# Editing an antibody Fv against the microcephalin BRCT domain

The target was the BRCT domain of human microcephalin.

Target sequence: MAAPILKDVVAYVEVWSSNGTENYSKTFTTQLVDMGAKVSKTFNKQVTHVIFKDGYQSTWDKAQKRGVKLVSVLWVEKCRTAGAHIDESLFPA

Starting antibody Fv, numbered sequentially along each chain: VH: EVQLVQSGAEVKKPGESLKISCKGSGYNFAKYYIGWVRQMPGKGLEWMGIIDPHESDTRYSPSFQGQVTISADKSITTAYLQWSSLKASDTAMYYCARTKLTYGRNIFDLWGQGTLVTVSS VL: DIVMTQTPLSSPVTLGQPASISCRSSQSLLHTYGKQALSWLQQRPGQPPRLLIYEASSRFSGVPDRFSGSGAGTDFTLKISRVEAEDVGVYYCMQSFQEPPTFGGGTKVEIK

Here is the predicted structure of the unmutated complex.
């Protein structure tokens, strides 16, 4: 089994369609777990990363206040294709 | 159609209570903050406060802290502004407005039509 | 609180001529995410305010391109390249850098 490139990541995923009708969080959850991340169903104190697209403003504000990594869905894809933990600052939410 | 529709004009006497409403439609109401802005007759704009309808978190301008209550019911996509005891100096137009997302907090991209409140003896 | 100062208080203009409105803030509005936290609002007579410009220079959807915003830090300008009859109203700058957000005193644009 390949080394888990995101093994120290505890992710909270809040990814919606632009019109707000569809929640895409499950697809990204699967990808994150495959790379060794834990995925939390709640935005708790253990969360280190928020994967964010068209989510709630309150989630954004809480993550900013706590200094949690706010990253776009592209960060997940770049980690997957590179097989490496990509610098979060390259793909901000 | 994306819109904020406010309750109708009110004529009140000093000491009466009042709750005015702001109903959002055509968008995911709980994702956005709702702010309230006062405009006294012939004057400029004053921010009163803001609510996160999702978490029910409210913040007030220091000038309005303790003077009004801001609330929301996301199940009916409605925000409220209320007074327990109106004063003549509360006579004004009151607007609700929706924020832009992410870095757009307190950037109001959608406004209600306004609710005129007149308080007089 | 951040003080927002607008000039002029009134701007009578001839139809088809440009108008320029200045807004100064008591401190820099450059946010840590690299955007100027300055917006311009238009309030036509008898109407609610309407967003024209956000982030100092970004035109909001549906706003005609004769409206443009510029500036950085503490000095900002709204320009109307050719004033039309529908542009009559009061224009406000607003900072969203910190709470409470604060407004300028307004500039009345009118046809002379």
């Amino acid at each position: 089994m390949a080394a888990p490139i995101l093994k120290d990541v505890v992710a909270y995923v809040e990814v919606w369609s632009s019109n707000g009708t569809e929640n895409y969080s499950k697809t990204f959850t699967t990808q994150l777990v495959d790379m060794g991340a834990k995925v939390s169903k709640t935005f708790n104190k253990q969360v280190t990363h928020v994967i964010f697209k068209d989510g709630y403003q309150s989630t954004w504000d809480k993550a900013q206040k706590r200094g949690v990594k706010l990253v776009s869905v592209l960060w997940v894809e770049k980690c997957r294709t590179a097989g490496a933990h990509i610098d979060e600052s390259l793909f901000p939410a | 159609e994306v819109q904020l529709v406010q309750s109708g004009a009110e004529v009140k006497k000093p000491g009466e209570s009042l709750k005015i409403s702001c109903k959002g439609s055509g968008y995911n109401f709980a994702k956005y903050y709702i702010g309230w802005v006062r405009q006294m007759p012939g004057k400029g704009l004053e921010w009163m406060g803001i609510i996160d309808p999702h978490e029910s978190d409210t913040r007030y301008s220091p000038s309005f802290q303790g003077q009004v209550t801001i609330s929301a019911d996301k199940s009916i996509t409605t925000a409220y502004l209320q007074w327990s005891s109106l004063k003549a100096s509360d006579t004004a137009m009151y607007y609700c407005a929706r924020t832009k997302l992410t870095y757009g907090r307190n950037i109001f991209d959608l406004w209600g039509q306004g609710t005129l409140v007149t308080v007089s003896s | 609180d951040i003080v927002m100062t607008q000039t002029p208080l009134s701007s009578p203009v001839t139809l088809g001529q440009p108008a320029s409105i200045s807004c100064r803030s008591s401190q820099s509005l450059l946010h840590t995410y690299g955007k100027q936290a300055l917006s311009w609002l238009q309030q036509r007579p008898g109407q609610p305010p309407r967003l024209l410009i956000y982030e100092a220079s970004s035109r909001f959807s549906g706003v005609p391109d004769r409206f443009s915003g510029s500036g950085a830090g503490t000095d900002f300008t709204l320009k109307i390249s050719r004033v039309e009859a529908e542009d009559v109203g009061v224009y406000y700058c607003m900072q969203s850098f910190q709470e409470p957000p604060t407004f300028g005193g307004g500039t009345k644009v009118e046809i002379k």

All structures and binding changes here were predicted by computer, not measured.

## Trial 1: heavy-chain p.Thr102Ser

Heavy-chain Thr102, in CDR-H3, rested against target Trp60 and hydrogen-bonded through its backbone to target Gln57. With serine there, the design was predicted to bind more weakly than its parent, the starting Fv, though with some doubt. The backbone bond survived, but heavy-chain residues 102 and 103 both lost contact with Trp60. Threonine's methyl group may have helped seat the loop against that ring.

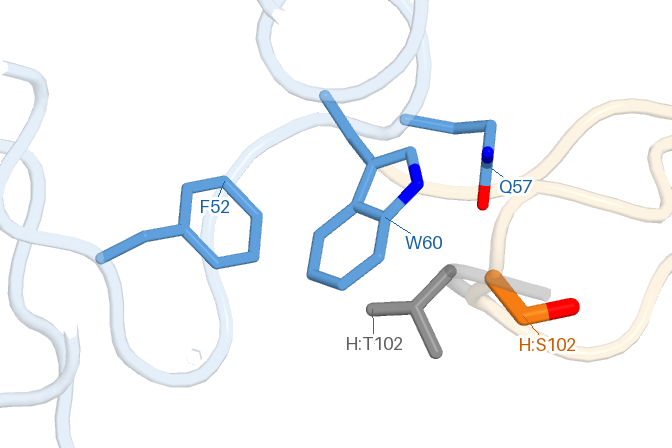
Heavy-chain p.Thr102Ser, with the old side chain in gray, the new one in orange, and target Phe52, Gln57 and Trp60 in blue. Each close-up shows one of several predicted models, with close polar atoms joined by dashes; the text counts only contacts that most of the models share.

## Trial 2: heavy-chain p.Arg105Gln

In CDR-H3, heavy-chain Arg105 only grazed target Gln57 and Asp61. Glutamine was tentatively expected to reduce affinity, and the parent was kept. Gln105 found no steady partner, and despite new contacts from CDR-H1, heavy-chain Tyr33 and Tyr103 came away from target Ser58 and Trp60, respectively. That lost packing may have outweighed the gains.

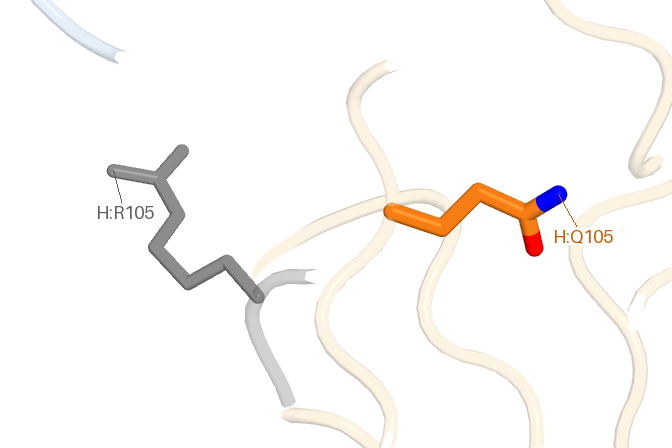
Heavy-chain p.Arg105Gln, with the old binder laid onto the new pose and no target residue close enough to draw.

## Trial 3: heavy-chain p.Tyr32Arg/p.Arg105Gln

The same glutamine edit was paired with arginine in place of heavy-chain Tyr32, a CDR-H1 residue with no lasting target contact. The pair was predicted to bind more tightly and became the parent.

Gln105 now lay against target Asp61 and hydrogen-bonded to it, while Arg32 merely brushed target Gln57. Since glutamine alone had not helped, Arg32 appeared to matter, at least in this combination. Its slight contact did not explain why.

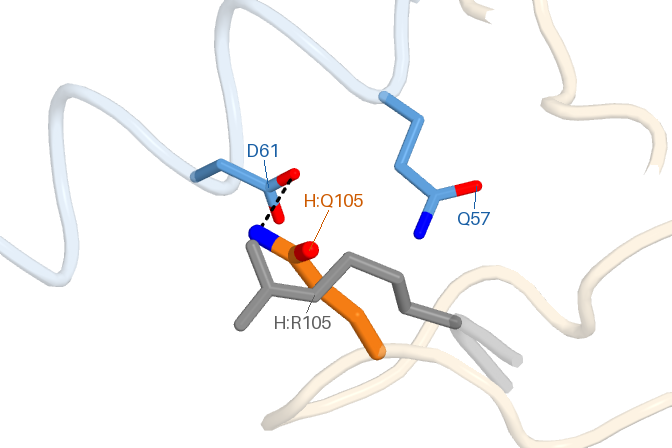
Heavy-chain p.Arg105Gln beside target Gln57 and Asp61.

## Trial 4: heavy-chain p.Tyr103Phe/p.Gln105Tyr

Heavy-chain Tyr103, which leaned on target Trp60 and Gln64, lost its hydroxyl, and Gln105, bonded to target Asp61, became tyrosine. These CDR-H3 edits were expected to reduce affinity and were dropped. Phe103 kept the same neighbors, while Tyr105 touched Asp61 without a hydrogen bond. Covering a carboxylate without bonding to it may have been costly, although neither edit was tested alone.

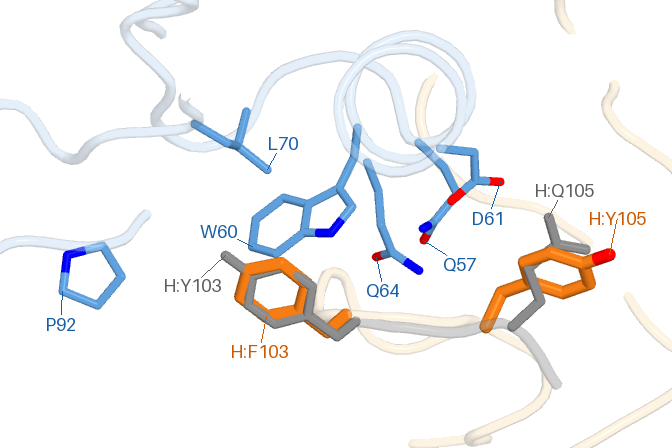
Heavy-chain p.Tyr103Phe/p.Gln105Tyr among target Gln57, Trp60, Asp61, Gln64, Leu70 and Pro92.

## Trial 5: heavy-chain p.Leu101Pro/p.Tyr103Trp

In CDR-H3, heavy-chain Leu101 touched target Phe52, Asp54, Gln57 and Trp60, while heavy-chain Tyr103 met target Trp60 and Gln64. With proline and tryptophan in their places, the Fv was predicted to bind more tightly, and both edits were carried forward.

Pro101 kept all of leucine's partners except Asp54. Trp103 kept tyrosine's, extended to target Leu70 and Pro92, and hydrogen-bonded to the backbone of target Ala93. Light-chain Tyr33 also settled against target Ser89 and Pro92. The larger indole plausibly suited this mostly nonpolar patch, and proline may have stiffened the loop, but the credit belonged to the pair.

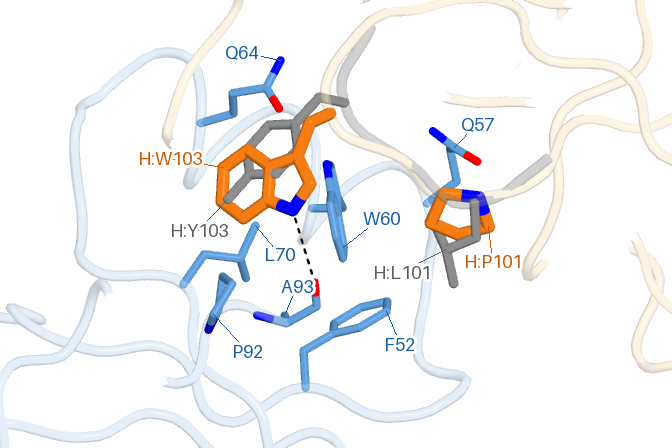
Heavy-chain p.Leu101Pro/p.Tyr103Trp with target Phe52, Gln57, Trp60, Gln64, Leu70, Pro92 and Ala93.

## Trial 6: light-chain p.Ser58Ala

Light-chain Ser58, in CDR-L2, had no regular contact with the target. Alanine left predicted affinity essentially unchanged, so the parent stayed. The new residue made no contact either, suggesting that the hydroxyl had contributed little to the interface.

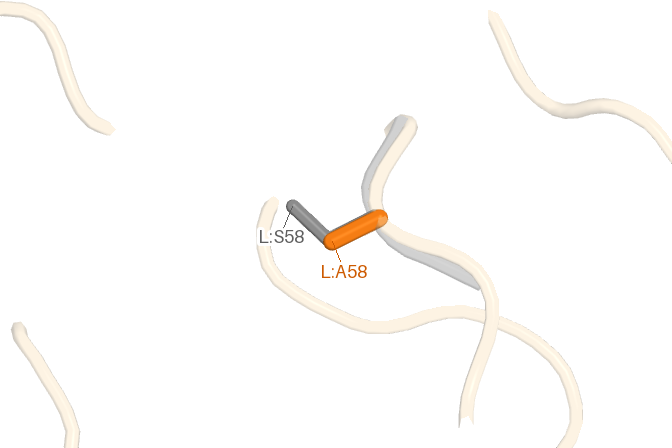
Light-chain p.Ser58Ala, with no target residue near enough to show.

## Trial 7: heavy-chain p.Gly104Ser / light-chain p.Ser58Ala

The same light-chain alanine was combined with serine at heavy-chain Gly104, a CDR-H3 residue that skimmed target Gln64. Binding was predicted to stay about the same, and neither edit was kept. Neither new residue engaged the target, and hydrogen bonds gained elsewhere brought no evident benefit. The loop apparently had room for a small side chain at 104.

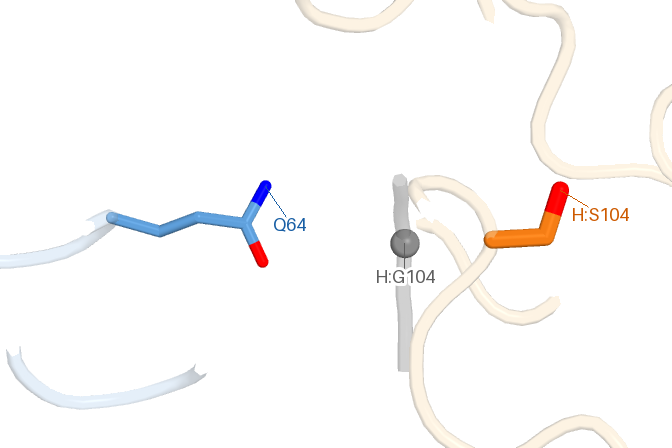
Heavy-chain p.Gly104Ser near target Gln64.

## Trial 8: heavy-chain p.Trp103Phe/p.Gly104Thr

Heavy-chain Trp103 spanned target Trp60, Gln64, Leu70 and Pro92 and bonded to target Ala93, while its neighbor Gly104 hardly reached Gln64. Substituting phenylalanine and threonine was expected to reduce affinity, leaving the parent in place.

Phe103 held on to Trp60 and Gln64 but lost the rest, and light-chain Tyr33 parted from target Ser89 and Pro92. The smaller ring probably covered too little of the patch, though branched Thr104 could also have strained the loop.

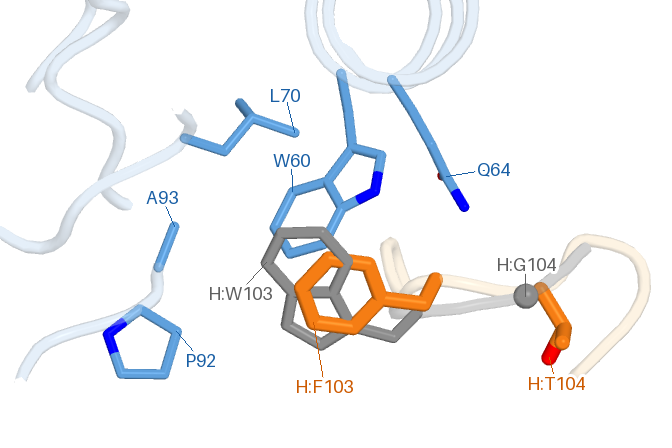
Heavy-chain p.Trp103Phe/p.Gly104Thr with target Trp60, Gln64, Leu70, Pro92 and Ala93.

## Trial 9: heavy-chain p.Pro101Gln

Heavy-chain Pro101 sat against target Phe52, Gln57 and Trp60. Glutamine was expected to make little difference to affinity and was not adopted. It retained Phe52 and hydrogen-bonded to the backbone of target Gly55, while heavy-chain Trp103 slipped off target Trp60 and Pro92. New polar contacts may have offset the lost packing.

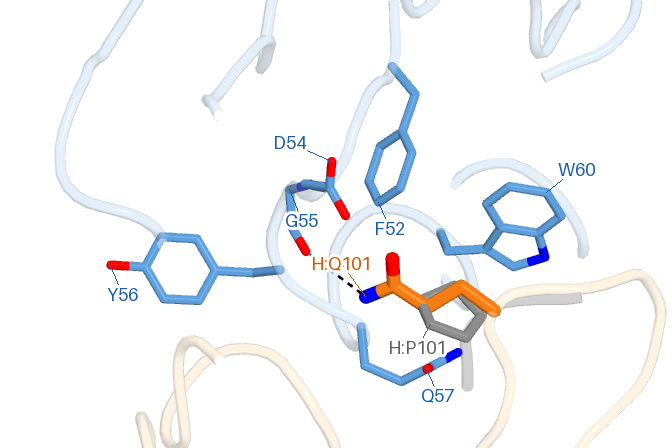
Heavy-chain p.Pro101Gln among target Phe52, Asp54, Gly55, Tyr56, Gln57 and Trp60.

## Trial 10: heavy-chain p.Trp103Gln / light-chain p.Tyr33Asn

Amides replaced two rings: heavy-chain Trp103, lying between target Trp60 and Pro92, and light-chain Tyr33 of CDR-L1, against target Ser89 and Pro92. The variant was predicted to bind more weakly and was set aside. Gln103 offered only a hydrogen bond to target Gln64, Asn33 had no stable partner, and heavy-chain Pro101 lost target Phe52 and Trp60. Smaller polar groups seemed poor substitutes for aromatic surface here.

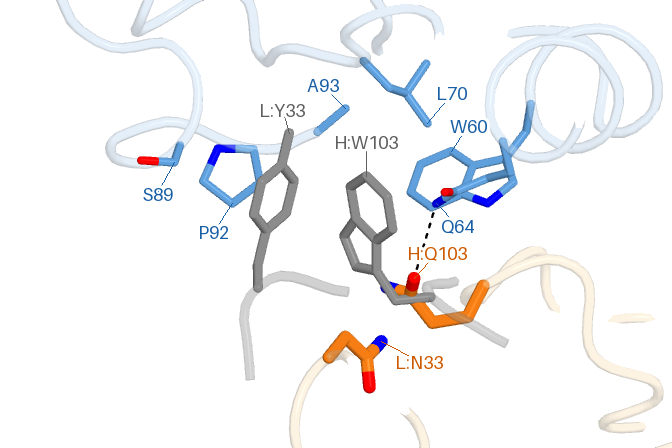
Heavy-chain p.Trp103Gln and light-chain p.Tyr33Asn with target Trp60, Gln64, Leu70, Ser89, Pro92 and Ala93.

## Trial 11: heavy-chain p.Gln105Gly

In the current parent, heavy-chain Gln105 no longer touched the target consistently. Removing its side chain was expected to enhance affinity, and the glycine variant became the parent.

Gly105 made no contact itself, but neighboring Asn106 gained a hydrogen bond to target Gln57, while the loop gave up a contact with target Phe52 and a backbone bond to target Trp60. Glycine's flexibility may have let CDR-H3 settle more comfortably, though the contacts alone did not account for the gain.

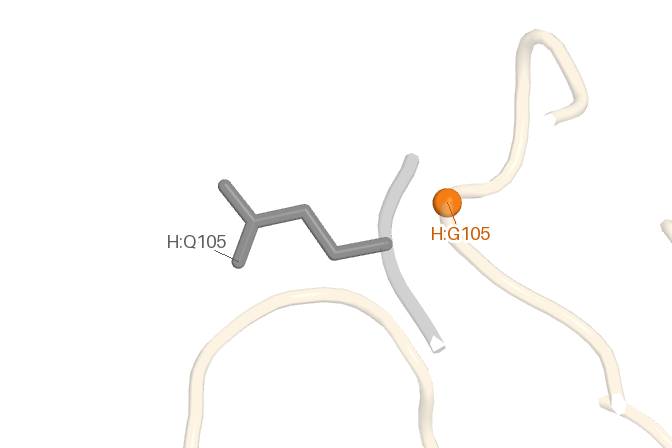
Heavy-chain p.Gln105Gly, with no target residue within drawing range.

## Trial 12: heavy-chain p.Asp52Gln/p.Pro101Tyr

Heavy-chain Asp52, in CDR-H2, lightly touched target Ser58, and heavy-chain Pro101 lay against target Gln57 and Trp60. With glutamine and tyrosine there, the design was predicted to bind far more weakly, and the parent was retained.

Gln52 still only grazed Ser58, and Tyr101 added target Phe52 to proline's partners, although heavy-chain Lys31 lost target Gly55. These changes did not explain so large a drop. Crowding by the ring or a disturbed CDR-H2 were both possible.

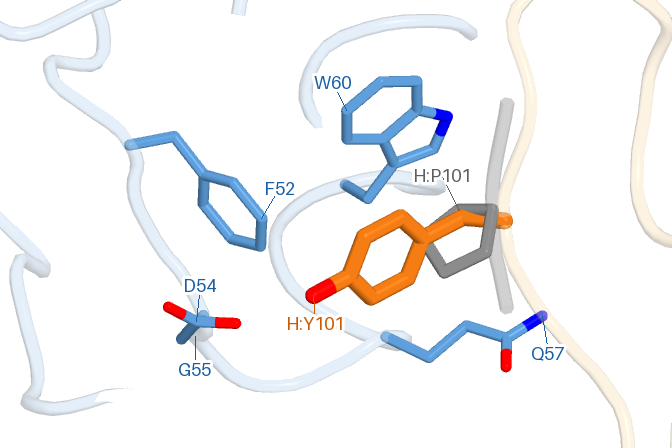
Heavy-chain p.Pro101Tyr among target Phe52, Asp54, Gly55, Gln57 and Trp60.

## Trial 13: heavy-chain p.Tyr33Asn/p.Trp103Gly

Heavy-chain Tyr33, in CDR-H1, covered target Gln57, Ser58 and Asp61, hydrogen-bonding to the last. It became asparagine, while heavy-chain Trp103, on the patch around target Leu70, became glycine. Weaker binding was predicted, and the edits were discarded.

Asn33 reached only Gln57, and Gly103 made just a backbone bond to target Gln64. The salt bridge from heavy-chain Glu55 to target Lys62 also disappeared. Removing both rings likely cost more packing than the hydrogen bonds gained elsewhere could repay.

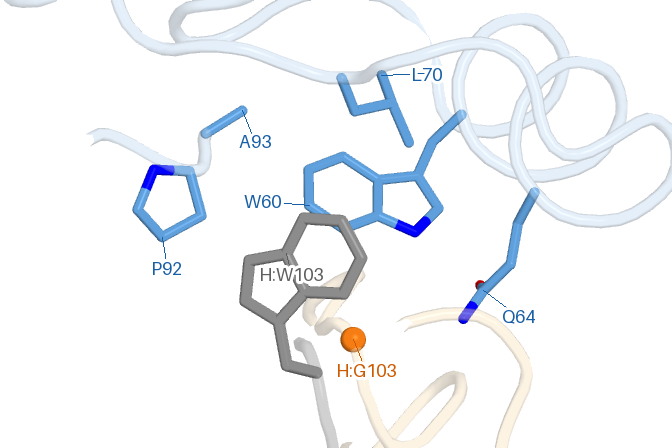
Heavy-chain p.Trp103Gly with target Trp60, Gln64, Leu70, Pro92 and Ala93.

## Trial 14: heavy-chain p.Trp103Tyr/p.Ile107Val

Heavy-chain Trp103, stretching from target Trp60 to Ala93, reverted to tyrosine, and Ile107, a CDR-H3 residue without a steady target partner, shortened to valine. The combination was expected to reduce affinity and was not kept.

Tyr103 still met target Trp60, Leu70 and Pro92 and bonded to the backbones of Leu70 and Ala93. However, light-chain Tyr33 lost target Ser89 and Pro92. Tryptophan may have supported that neighboring contact better, though an effect of Val107 could not be excluded.

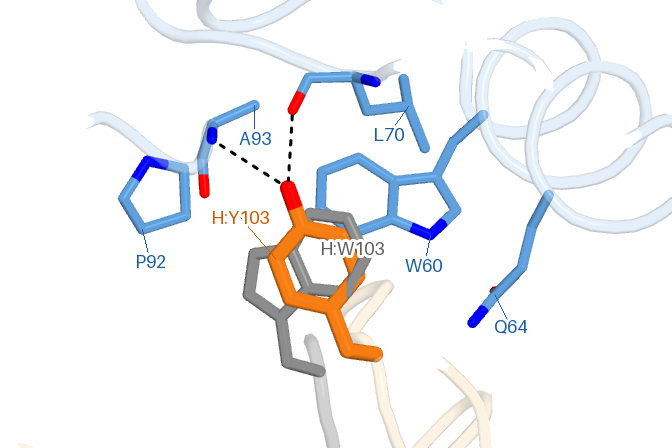
Heavy-chain p.Trp103Tyr beside target Trp60, Gln64, Leu70, Pro92 and Ala93.

## Trial 15: heavy-chain p.Trp103Thr / light-chain p.Tyr33Asn

Heavy-chain Trp103 and light-chain Tyr33, which both touched target Pro92, became threonine and asparagine. This Fv was predicted to bind more weakly than the parent, which stayed. Thr103 reached only target Trp60, and Asn33 just brushed target Gln64. The short side chains presumably left too much of the nonpolar patch uncovered.

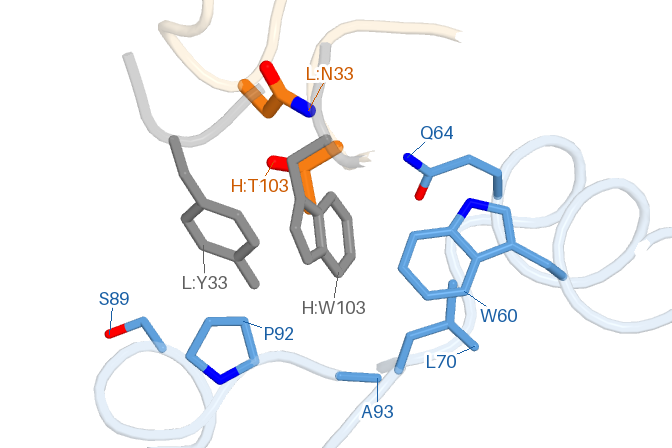
Heavy-chain p.Trp103Thr and light-chain p.Tyr33Asn with target Trp60, Gln64, Leu70, Ser89, Pro92 and Ala93.

## Trial 16: heavy-chain p.His54Leu/p.Pro101Met

Heavy-chain His54, in CDR-H2, leaned on target Tyr56, and heavy-chain Pro101 on target Gln57 and Trp60. Leucine and methionine gave comparable predicted affinity and were not carried forward. Both preserved those contacts, with Met101 adding target Phe52 and a backbone bond to Gln57. The two sites seemed to accept other side chains that supplied similar packing.

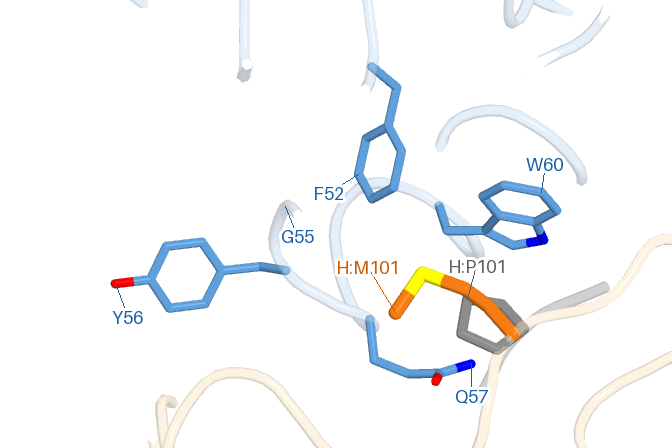
Heavy-chain p.Pro101Met among target Phe52, Gly55, Tyr56, Gln57 and Trp60.

## Trial 17: light-chain p.Thr32Asn

Light-chain Thr32, in CDR-L1, made glancing contact with target Gln64. No real change in affinity was predicted for asparagine, and the parent remained. Asn32 touched Gln64 just as lightly, so exchanging small polar groups at this rim probably mattered little.

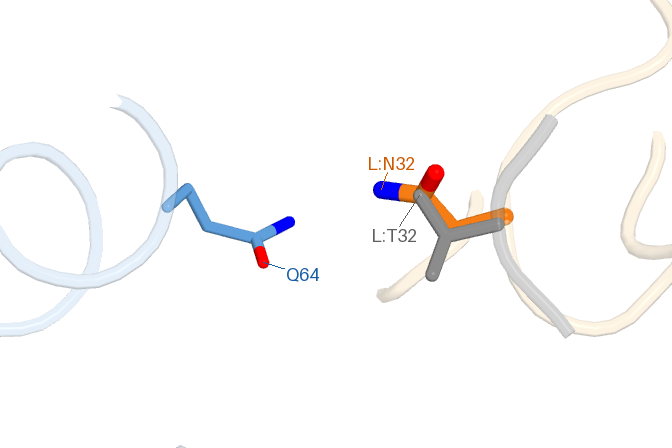
Light-chain p.Thr32Asn near target Gln64.

## Trial 18: heavy-chain p.Lys31Ile/p.His54Ile

Heavy-chain Lys31, in CDR-H1, lay along target Trp16, Gly55 and Tyr56 and bonded to the backbones of target Asp54 and Gln57. Heavy-chain His54 also touched Tyr56. With isoleucine at both sites, the design was predicted to bind about as tightly as the parent, which was kept.

Ile31 lost Trp16 and Asp54 but retained the others, and Ile54 stayed on Tyr56. New contacts from heavy-chain Tyr27 and Asn28 to target Asn19 may have compensated.

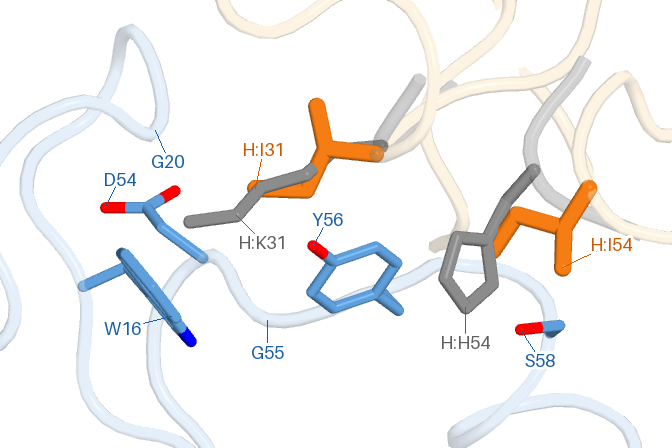
Heavy-chain p.Lys31Ile/p.His54Ile with target Trp16, Gly20, Asp54, Gly55, Tyr56 and Ser58.

## The final design: heavy-chain p.Tyr32Arg/p.Leu101Pro/p.Tyr103Trp/p.Arg105Gly

The best design came from trial 11 and was predicted to bind far more tightly than the starting Fv, with a confidently modelled interface.

Final sequence: VH: EVQLVQSGAEVKKPGESLKISCKGSGYNFAKRYIGWVRQMPGKGLEWMGIIDPHESDTRYSPSFQGQVTISADKSITTAYLQWSSLKASDTAMYYCARTKPTWGGNIFDLWGQGTLVTVSS VL: DIVMTQTPLSSPVTLGQPASISCRSSQSLLHTYGKQALSWLQQRPGQPPRLLIYEASSRFSGVPDRFSGSGAGTDFTLKISRVEAEDVGVYYCMQSFQEPPTFGGGTKVEIK

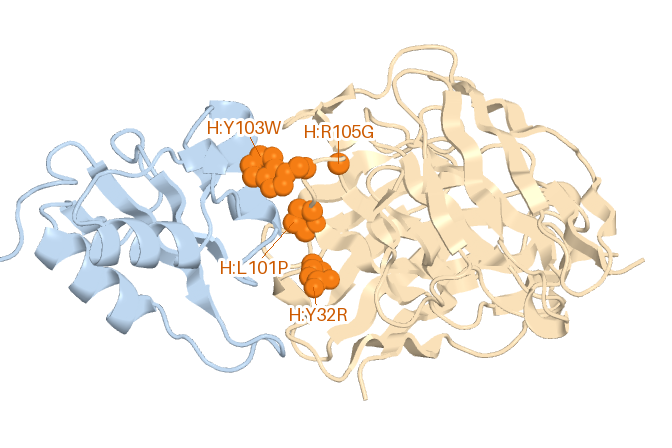
The whole final complex, with the target pale blue, the binder pale orange, and side chains that differ from the start as orange spheres.

## What this target wants from a binder

The predictions favored tryptophan at heavy-chain 103, covering target Trp60, Gln64, Leu70 and Pro92 and bonding to the Ala93 backbone, with light-chain Tyr33 alongside on target Ser89 and Pro92. Every variant that replaced this tryptophan was predicted to bind more weakly, although each carried a second edit.

The favored interface also kept heavy-chain Tyr33 bonded to target Asp61, acidic heavy-chain Glu55 paired with target Lys62, and polar heavy-chain Thr99 and Asn106 bonded to target Gln57. Heavy-chain Arg32 and Gly105 appeared to help indirectly. Other heavy-chain contacts were more forgiving: 31 accepted lysine or isoleucine, 54 histidine, leucine or isoleucine, and 101 proline, glutamine or methionine.

The predictions argued against trading the interface's aromatic rings for small or polar side chains, and most strongly against combining heavy-chain Gln52 with Tyr101.